Designing a nanobody against a bacterial carrier domain-containing protein

The target is a carrier domain-containing protein from bacteria.

Target sequence: MGHAGRVRATFLDLVQTSDAAPPPDPFVRDIVDILRRVSRLPIEPTLDSELLADLGFDSLQVLELVGEIEDHFKITVPPNDLARVRTVAQVAAEVRALVATPERRA

Starting nanobody, numbered sequentially rather than by an antibody scheme: QVQLQESGGGLEQAGDSLRLSCAASGLTVRDYTMGWFRQAPGKEREFVAYIRGGSDSTYYTNSVKGRFTISRDNAKNTVYLQMNSLKPEDTAVYYCARINPEAWFILSDEDNYWGQGTQVTVSS

Predicted complex (target, then binder):
């Protein structure tokens, strides 16, 4: 993750910047789209954004996010897999791992 | 002091229906987000459904959508889980909870009030 090495930039800034930016990670793009749908507020998520502390999510919205992720990626998220993830980047990495694991596909 | 008391569990056949009840004292169920969780033997506790205080907005985990319905009766201060089309995979101890939406992790024992649980067993 972090292909450009500029961790201060938002994910959307990295996607919009063509000079040295890496290609968008498809899982990050889809996760950001889901985050925007679940959020009650207009948000600009970055890879380092924390769901609760930075994006204003509560625990119920995290449950909604899990359900939307399961539906979108056709996977089953184990109940505690997201217990320790806090940032958008960590969520995306967990989803990528689950999609790559055939027994977790719905 | 808050007490949540689940009841209505039992042994059912696949395809049957069952209604669980959660009687509350020490809180008014209308005002709080209330939820159902379950824990199968050897597995971690998982979210099943919640109903938000005030608005009655509901949400369900994907494996129960269309089969389970959470509701509340404010006059009886009681939350229900109507479980239709039961499957063996629904076998678990079911817990009622008052959910703190501000908690960092919704499954944390220290941020929620939990009942003692009621066993549901579904045979094929």
């Amino acid at each position: 993750m972090g292909h450009a090495g500029r961790v201060r930039a938002t994910f959307l800034d990295l996607v919009q910047t063509s000079d040295a930016a890496p290609p968008p990670d498809p899982f990050v793009r889809d996760i950001v789209d889901i985050l925007r749908r679940v959020s009650r507020l207009p948000i600009e998520p970055t890879l380092d954004s924390e769901l609760l502390a930075d994006l204003g999510f509560d625990s119920l919205q995290v449950l909604e996010l899990v359900g939307e992720i399961e539906d979108h990626f056709k996977i089953t998220v184990p109940p505690n897999d997201l217990a320790r993830v806090r940032t958008v980047a960590q969520v995306a990495a967990e989803v990528r791992a689950l999609v790559a694991t055939p027994e977790r596909r719905a | 002091q808050v007490q949540l008391q689940e009841s209505g569990g039992g042994l059912e056949q696949a395809g049957d229906s069952l209604r669980l009840s959660c009687a509350a004292s020490g809180l008014t169920v209308r005002d709080y987000t209330m939820g159902w969780f379950r824990q199968a033997p050897g597995k971690e506790r998982e979210f099943v459904a919640y109903i938000r205080g005030g608005s009655d907005s509901t949400y369900y985990t994907n494996s129960v959508k269309g089969r389970f319905t959470i509701s509340r009766d404010n006059a009886k201060n009681t939350v229900y889980l109507q479980m239709n089309s039961l499957k063996p995979e629904d076998t678990a101890v079911y817990y009622c909870a008052r959910i703190n939406p501000e908690a960092w992790f919704i499954l944390s024992d220290e941020d929620n009030y939990w009942g003692q649980g009621t066993q549901v067993t579904v045979s094929s």

All structures and outcomes here are computed predictions, and real binding may differ.

Q: Does R52K+I99F cost the binder any predicted binding?

A: Yes, predicted binding falls. In CDR2, binder R52 forms a salt bridge with target D58, and both it and I99 in CDR3 lie against target L60. Lysine keeps the charge with less reach, while phenylalanine may crowd L60. The variant has no reliable pose, and the starting design remains the template.

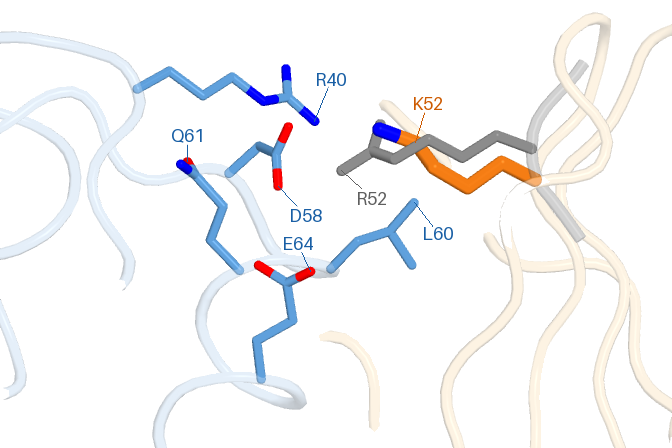
R52K near target D58, L60 and E64, with the old side chain gray, the new one orange and target residues blue, as in all close-ups. Here and below, any dashes link polar atoms that lie close in one sampled model; only those that persist from model to model count as bonds in the text.

Q: Would you expect I106K to destabilise the complex?

A: Yes, the modelled complex is less stable. Binder I106, in CDR3, rests on target S59 and L63. The variant's placement is uncertain, but a charge probably suits that leucine surface poorly.

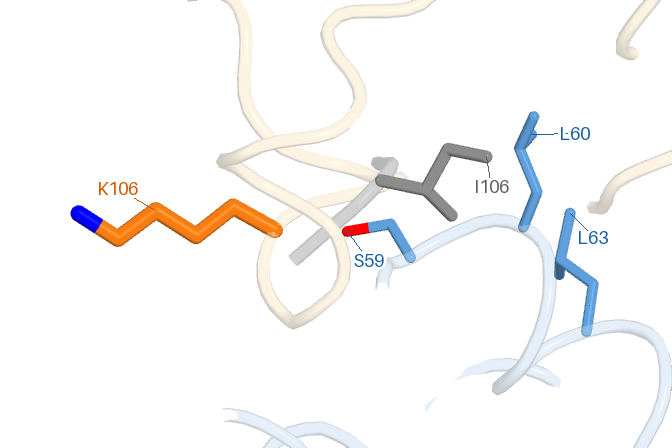
I106K overlaid on the template's pose, beside target S59, L60 and L63.

Q: True or false: T33Y would cost some predicted binding.

A: True, predicted binding drops. The small T33 in the binder's CDR1 touches target L60. A tyrosine ring may be too large here, though no dependable pose emerges to show it.

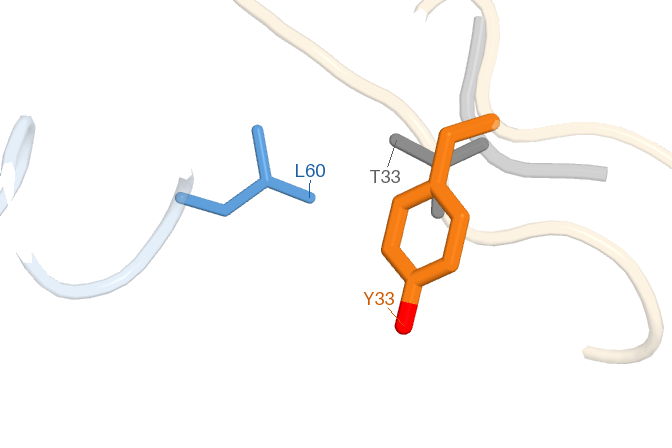
T33Y beside target L60.

Q: Should I expect W104K+F105H to leave binding intact, or change it?

A: Predicted binding stays about level, so the template is kept. In the binder's CDR3, W104 contacts target L52, A83 and R86, while F105 contacts target N80 and A83. The variant cannot be placed with confidence, and the contacts do not explain why more polar replacements are tolerated.

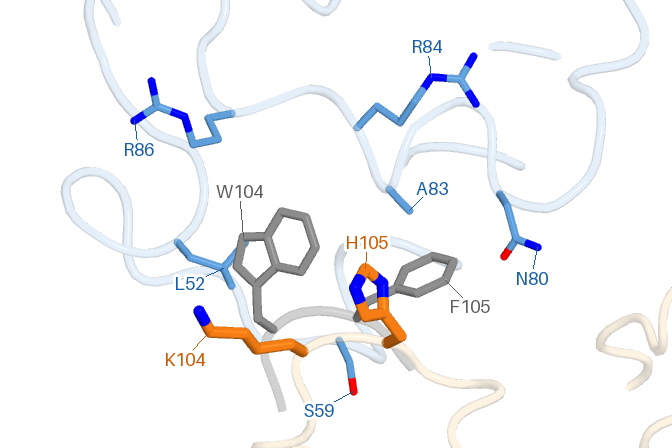
W104K+F105H near target L52, N80, A83 and R86.

Q: Could you please check whether R52S+Y59D binds better than the template?

A: No, it is predicted to bind more weakly. Serine cannot make binder R52's salt bridge to target D58. Binder Y59, also in CDR2, lies against target E64 and hydrogen-bonds to its backbone, so aspartate there may be repelled. The pose is unresolved, and either swap could be responsible.

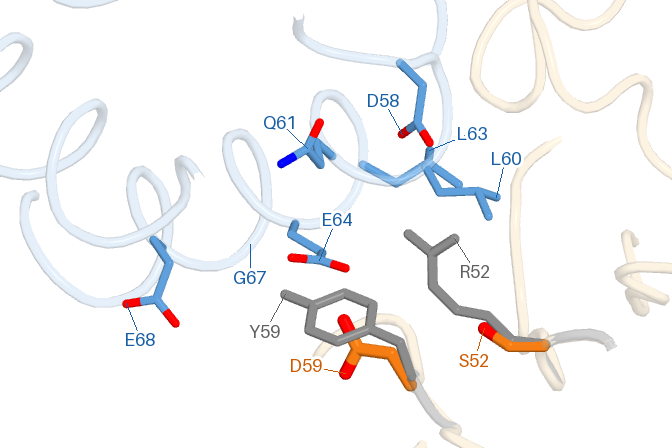
R52S+Y59D overlaid on the template's pose, near target D58, L60 and E64.

Q: Does T33M+P101H cost us anything in binding?

A: Yes, a loss is predicted. Binder P101, in CDR3, sits against target D58 and L60 and makes a backbone hydrogen bond with target S59. Binder T33 also touches L60. Two larger side chains may crowd that leucine, although the variant has no trustworthy pose.

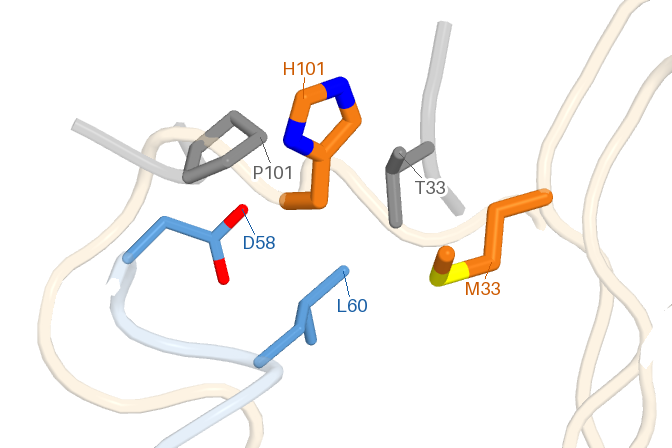
T33M+P101H near target D58 and L60.

Q: Would you expect Y59R to destabilise the complex?

A: Yes, it is likely destabilised. Arginine might seem a natural partner for target E64, but no convincing pose supports that pairing. The flat ring of binder Y59 may matter more than an opposite charge.

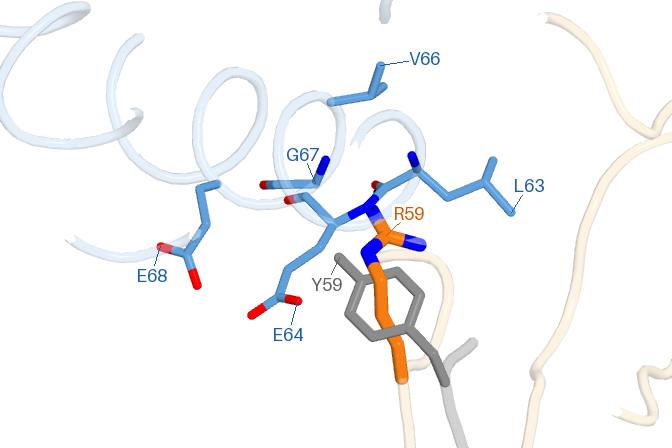
Y59R near target L63, E64 and E68.

Q: True or false: Y50V+P101L would cost some predicted binding.

A: False; predicted binding is roughly retained, and the template stays. Binder Y50, in CDR2, covers target L60 and L63 and hydrogen-bonds to target E64, while binder P101 also meets L60. Both replacements are hydrophobic, but valine cannot make that bond. With the pose uncertain, the tie is unexplained.

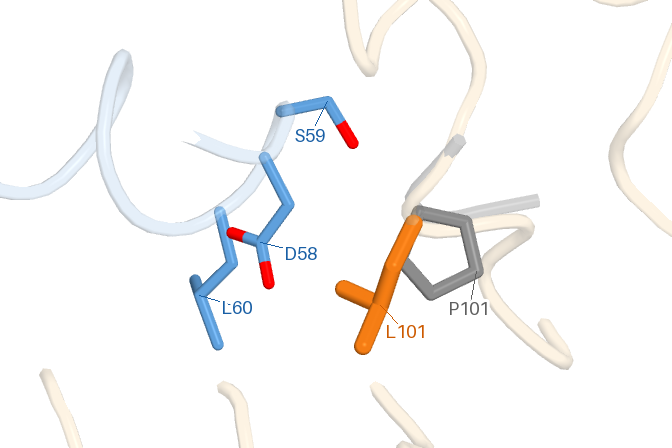
P101L near target D58, S59 and L60.

Q: Should I expect P101E+F105N to leave binding intact, or change it?

A: Expect a change for the better, and this becomes the template. Binder E101 keeps the contact with target L60 and the backbone bond to target S59, and adds another bond to S59, perhaps because glutamate has the backbone NH that proline lacks. It also brings a like charge near target D58. Binder N105 only grazes target N80 and A83, where phenylalanine packed, while binder W104 newly reaches target L51. Neither swap can be credited alone.

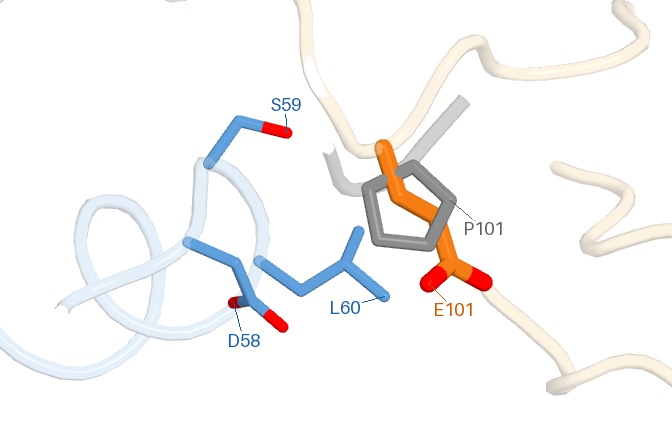
P101E near target D58, S59 and L60.

Q: Could you check whether L107N is a better binder than the template?

A: No, they are predicted to be on par, so the template stands. Binder L107, in CDR3, rests on target N80, whereas asparagine hardly reaches it. That packing seems to contribute little in this design.

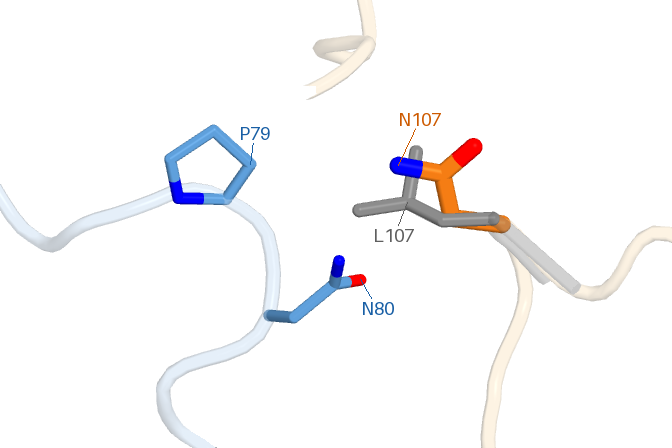
L107N beside target P79 and N80.

Q: Does Y59F+I106P cost us any binding?

A: No, predicted binding improves, and both swaps are carried forward. In the template, binder Y59 touches target E64 without a hydrogen bond. Phenylalanine keeps that contact and adds target L63. Binder I106 now touches only L63, whereas proline also meets target S59 and V62. Broader nonpolar packing and a stiffer CDR3 may both help, but the swaps are not separated.

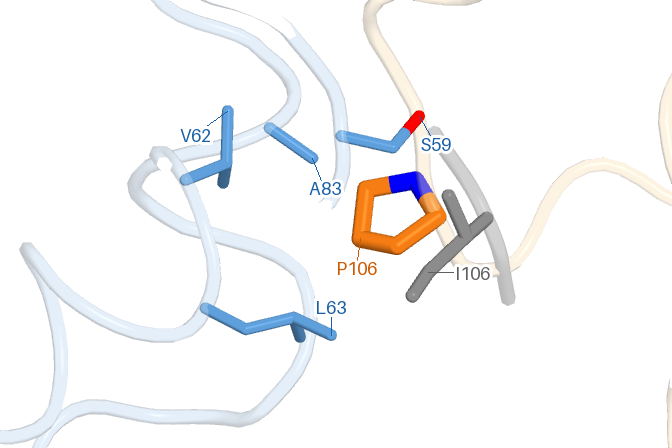
I106P near target S59, V62 and L63.

Q: Would you expect W104F to destabilise the complex?

A: No, it is likely stabilised, and F104 joins the template. Like tryptophan, binder F104 nestles against target L51, L52, V62 and A83, though it gives up a hydrogen bond to the A83 backbone. The smaller ring presumably fits this hydrophobic pocket more comfortably.

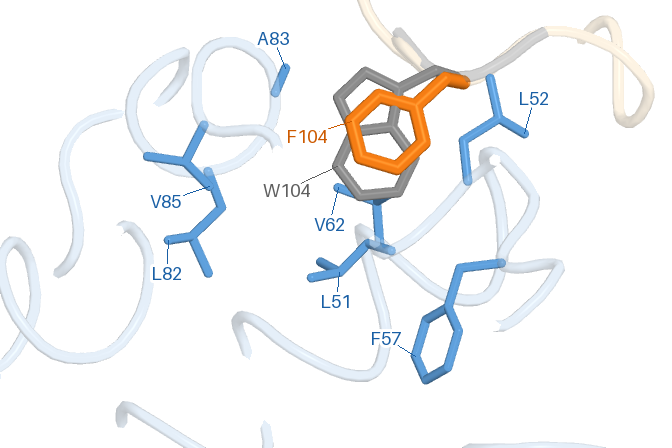
W104F among target L51, L52, V62 and A83.

Q: True or false: F59Y+E101P would cost some predicted binding.

A: True, and the predicted loss is large. Both swaps restore starting residues. Binder F59 lies on target L63 and E64, and binder E101 on target L60. Proline removes the like charge near target D58, yet the variant has no reliable pose. At least one of F59 and E101 appears important in this template.

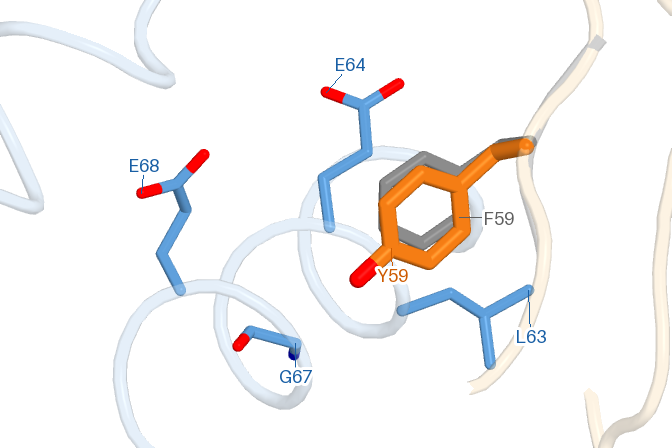
F59Y overlaid on the template's pose, near target L63 and E64.

Q: Should I expect L107N, on the present template, to leave binding intact or change it?

A: Expect a change for the better, and the swap is kept. Binder L107 touches target P79 and N80. Asparagine leaves P79 but both contacts and hydrogen-bonds to N80. Elsewhere, binder R52 gains a salt bridge with target E64, and binder E101 regains its backbone bond with target S59. This swap made little difference earlier, so the intervening changes may have brought the loop within bonding reach.

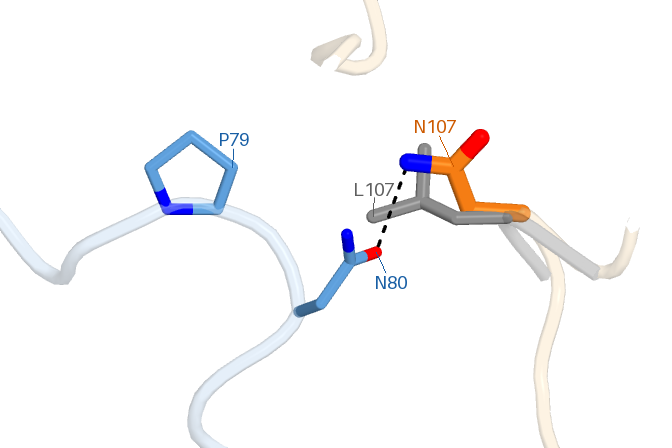
L107N beside target P79 and N80.

Q: Could you please check whether F104L binds better than the template?

A: No, it is predicted to be a poorer binder. Binder L104 holds on to target L52 and V62 but loses L51 and A83. Leucine is hydrophobic, yet seems too small to fill the pocket.

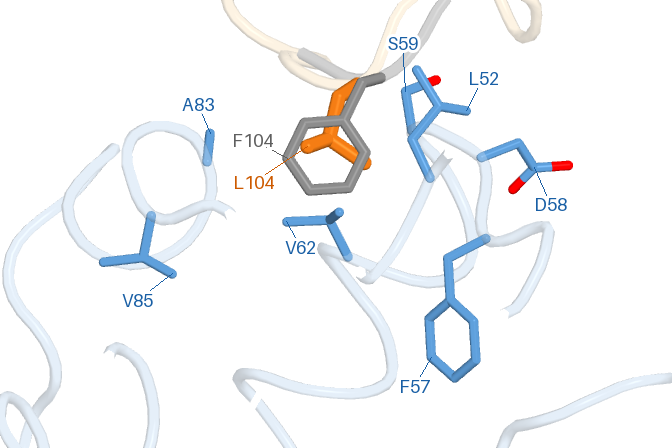
F104L near target L52, V62 and A83.

Q: Does Y50F+F104M cost us anything in binding?

A: Yes, predicted binding falls sharply. Binder F50 still covers target L60 and L63 but lacks the hydroxyl that bonded to target E64. Binder M104 touches only target L52 in the pocket. Binder A103 also loses its backbone bond with target S59, and binder P106 its contact with target V62, suggesting that CDR3 sits less snugly. Either swap may contribute.

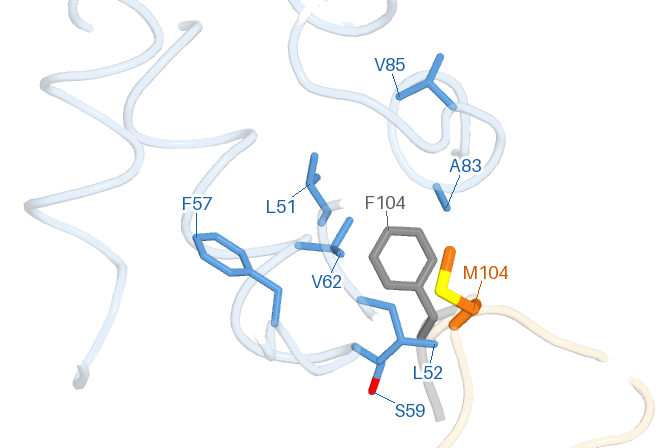
F104M near target L51, L52, V62 and A83.

Q: Would you expect Y50E+F59Y to destabilise the complex?

A: Yes, the modelled complex is far less stable. Binder Y50 covers target L60 and L63 and bonds to target E64, so glutamate would put a charge against two leucines and near another acid. Tyrosine adds a hydroxyl where binder F59 meets L63 and E64. No firm pose is available to tell these effects apart.

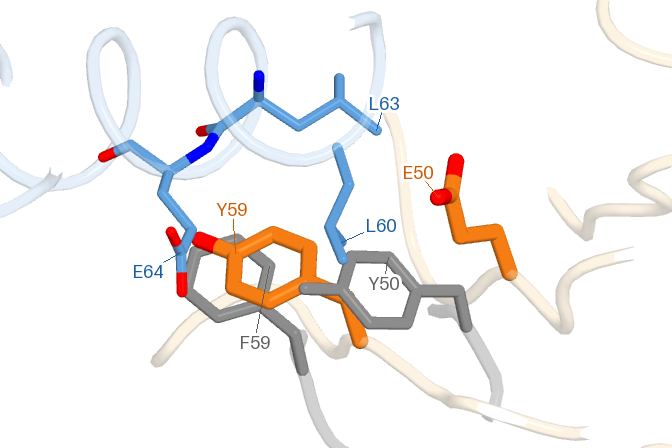
Y50E+F59Y near target L60, L63 and E64.

The best design overall carries Y59F+P101E+W104F+F105N+I106P+L107N. It is predicted to bind far better than the start, and its interface is modelled with confidence.

Final sequence: QVQLQESGGGLEQAGDSLRLSCAASGLTVRDYTMGWFRQAPGKEREFVAYIRGGSDSTFYTNSVKGRFTISRDNAKNTVYLQMNSLKPEDTAVYYCARINEEAFNPNSDEDNYWGQGTQVTVSS

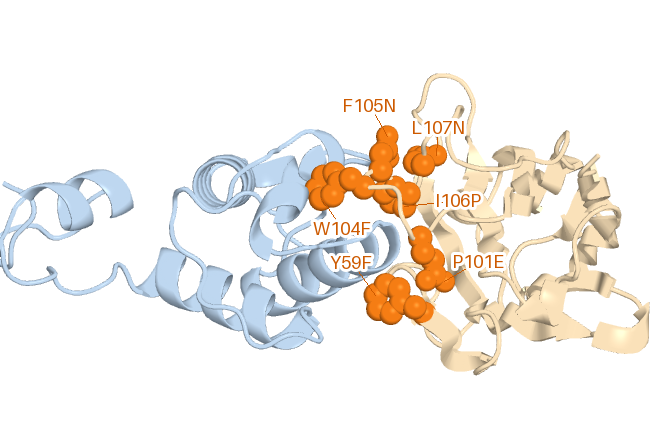
The final complex, with the target pale blue, the binder pale orange and side chains that differ from the start as orange spheres.

The predictions favor nonpolar cover for target L60, V62 and L63, supplied by binder T33, F47, Y50, F59, I99 and P106. In the pocket of target L51, L52, V62 and A83, they prefer phenylalanine at binder 104 to either the larger tryptophan or the smaller leucine.

Polar partners surround this core. Binder Y50 and R52 engage target E64, and the CDR3 backbone around E101 and A103 bonds to target S59. Binder N107 bonds to target N80, a benefit seen only after the other swaps. In the binder's framework, E44 pairs with target N80 and R84, and N62 with target G67, E70 and D71. Binder F59, E101, N105 and P106 each arrived in a pair, so their individual value is uncertain.

The predictions argue against bulk at binder 33, lysine at 106 and arginine at 59. Pairs that replace binder R52 also fare poorly, as do those replacing Y50 once the interface has improved, although those positions are never tested alone.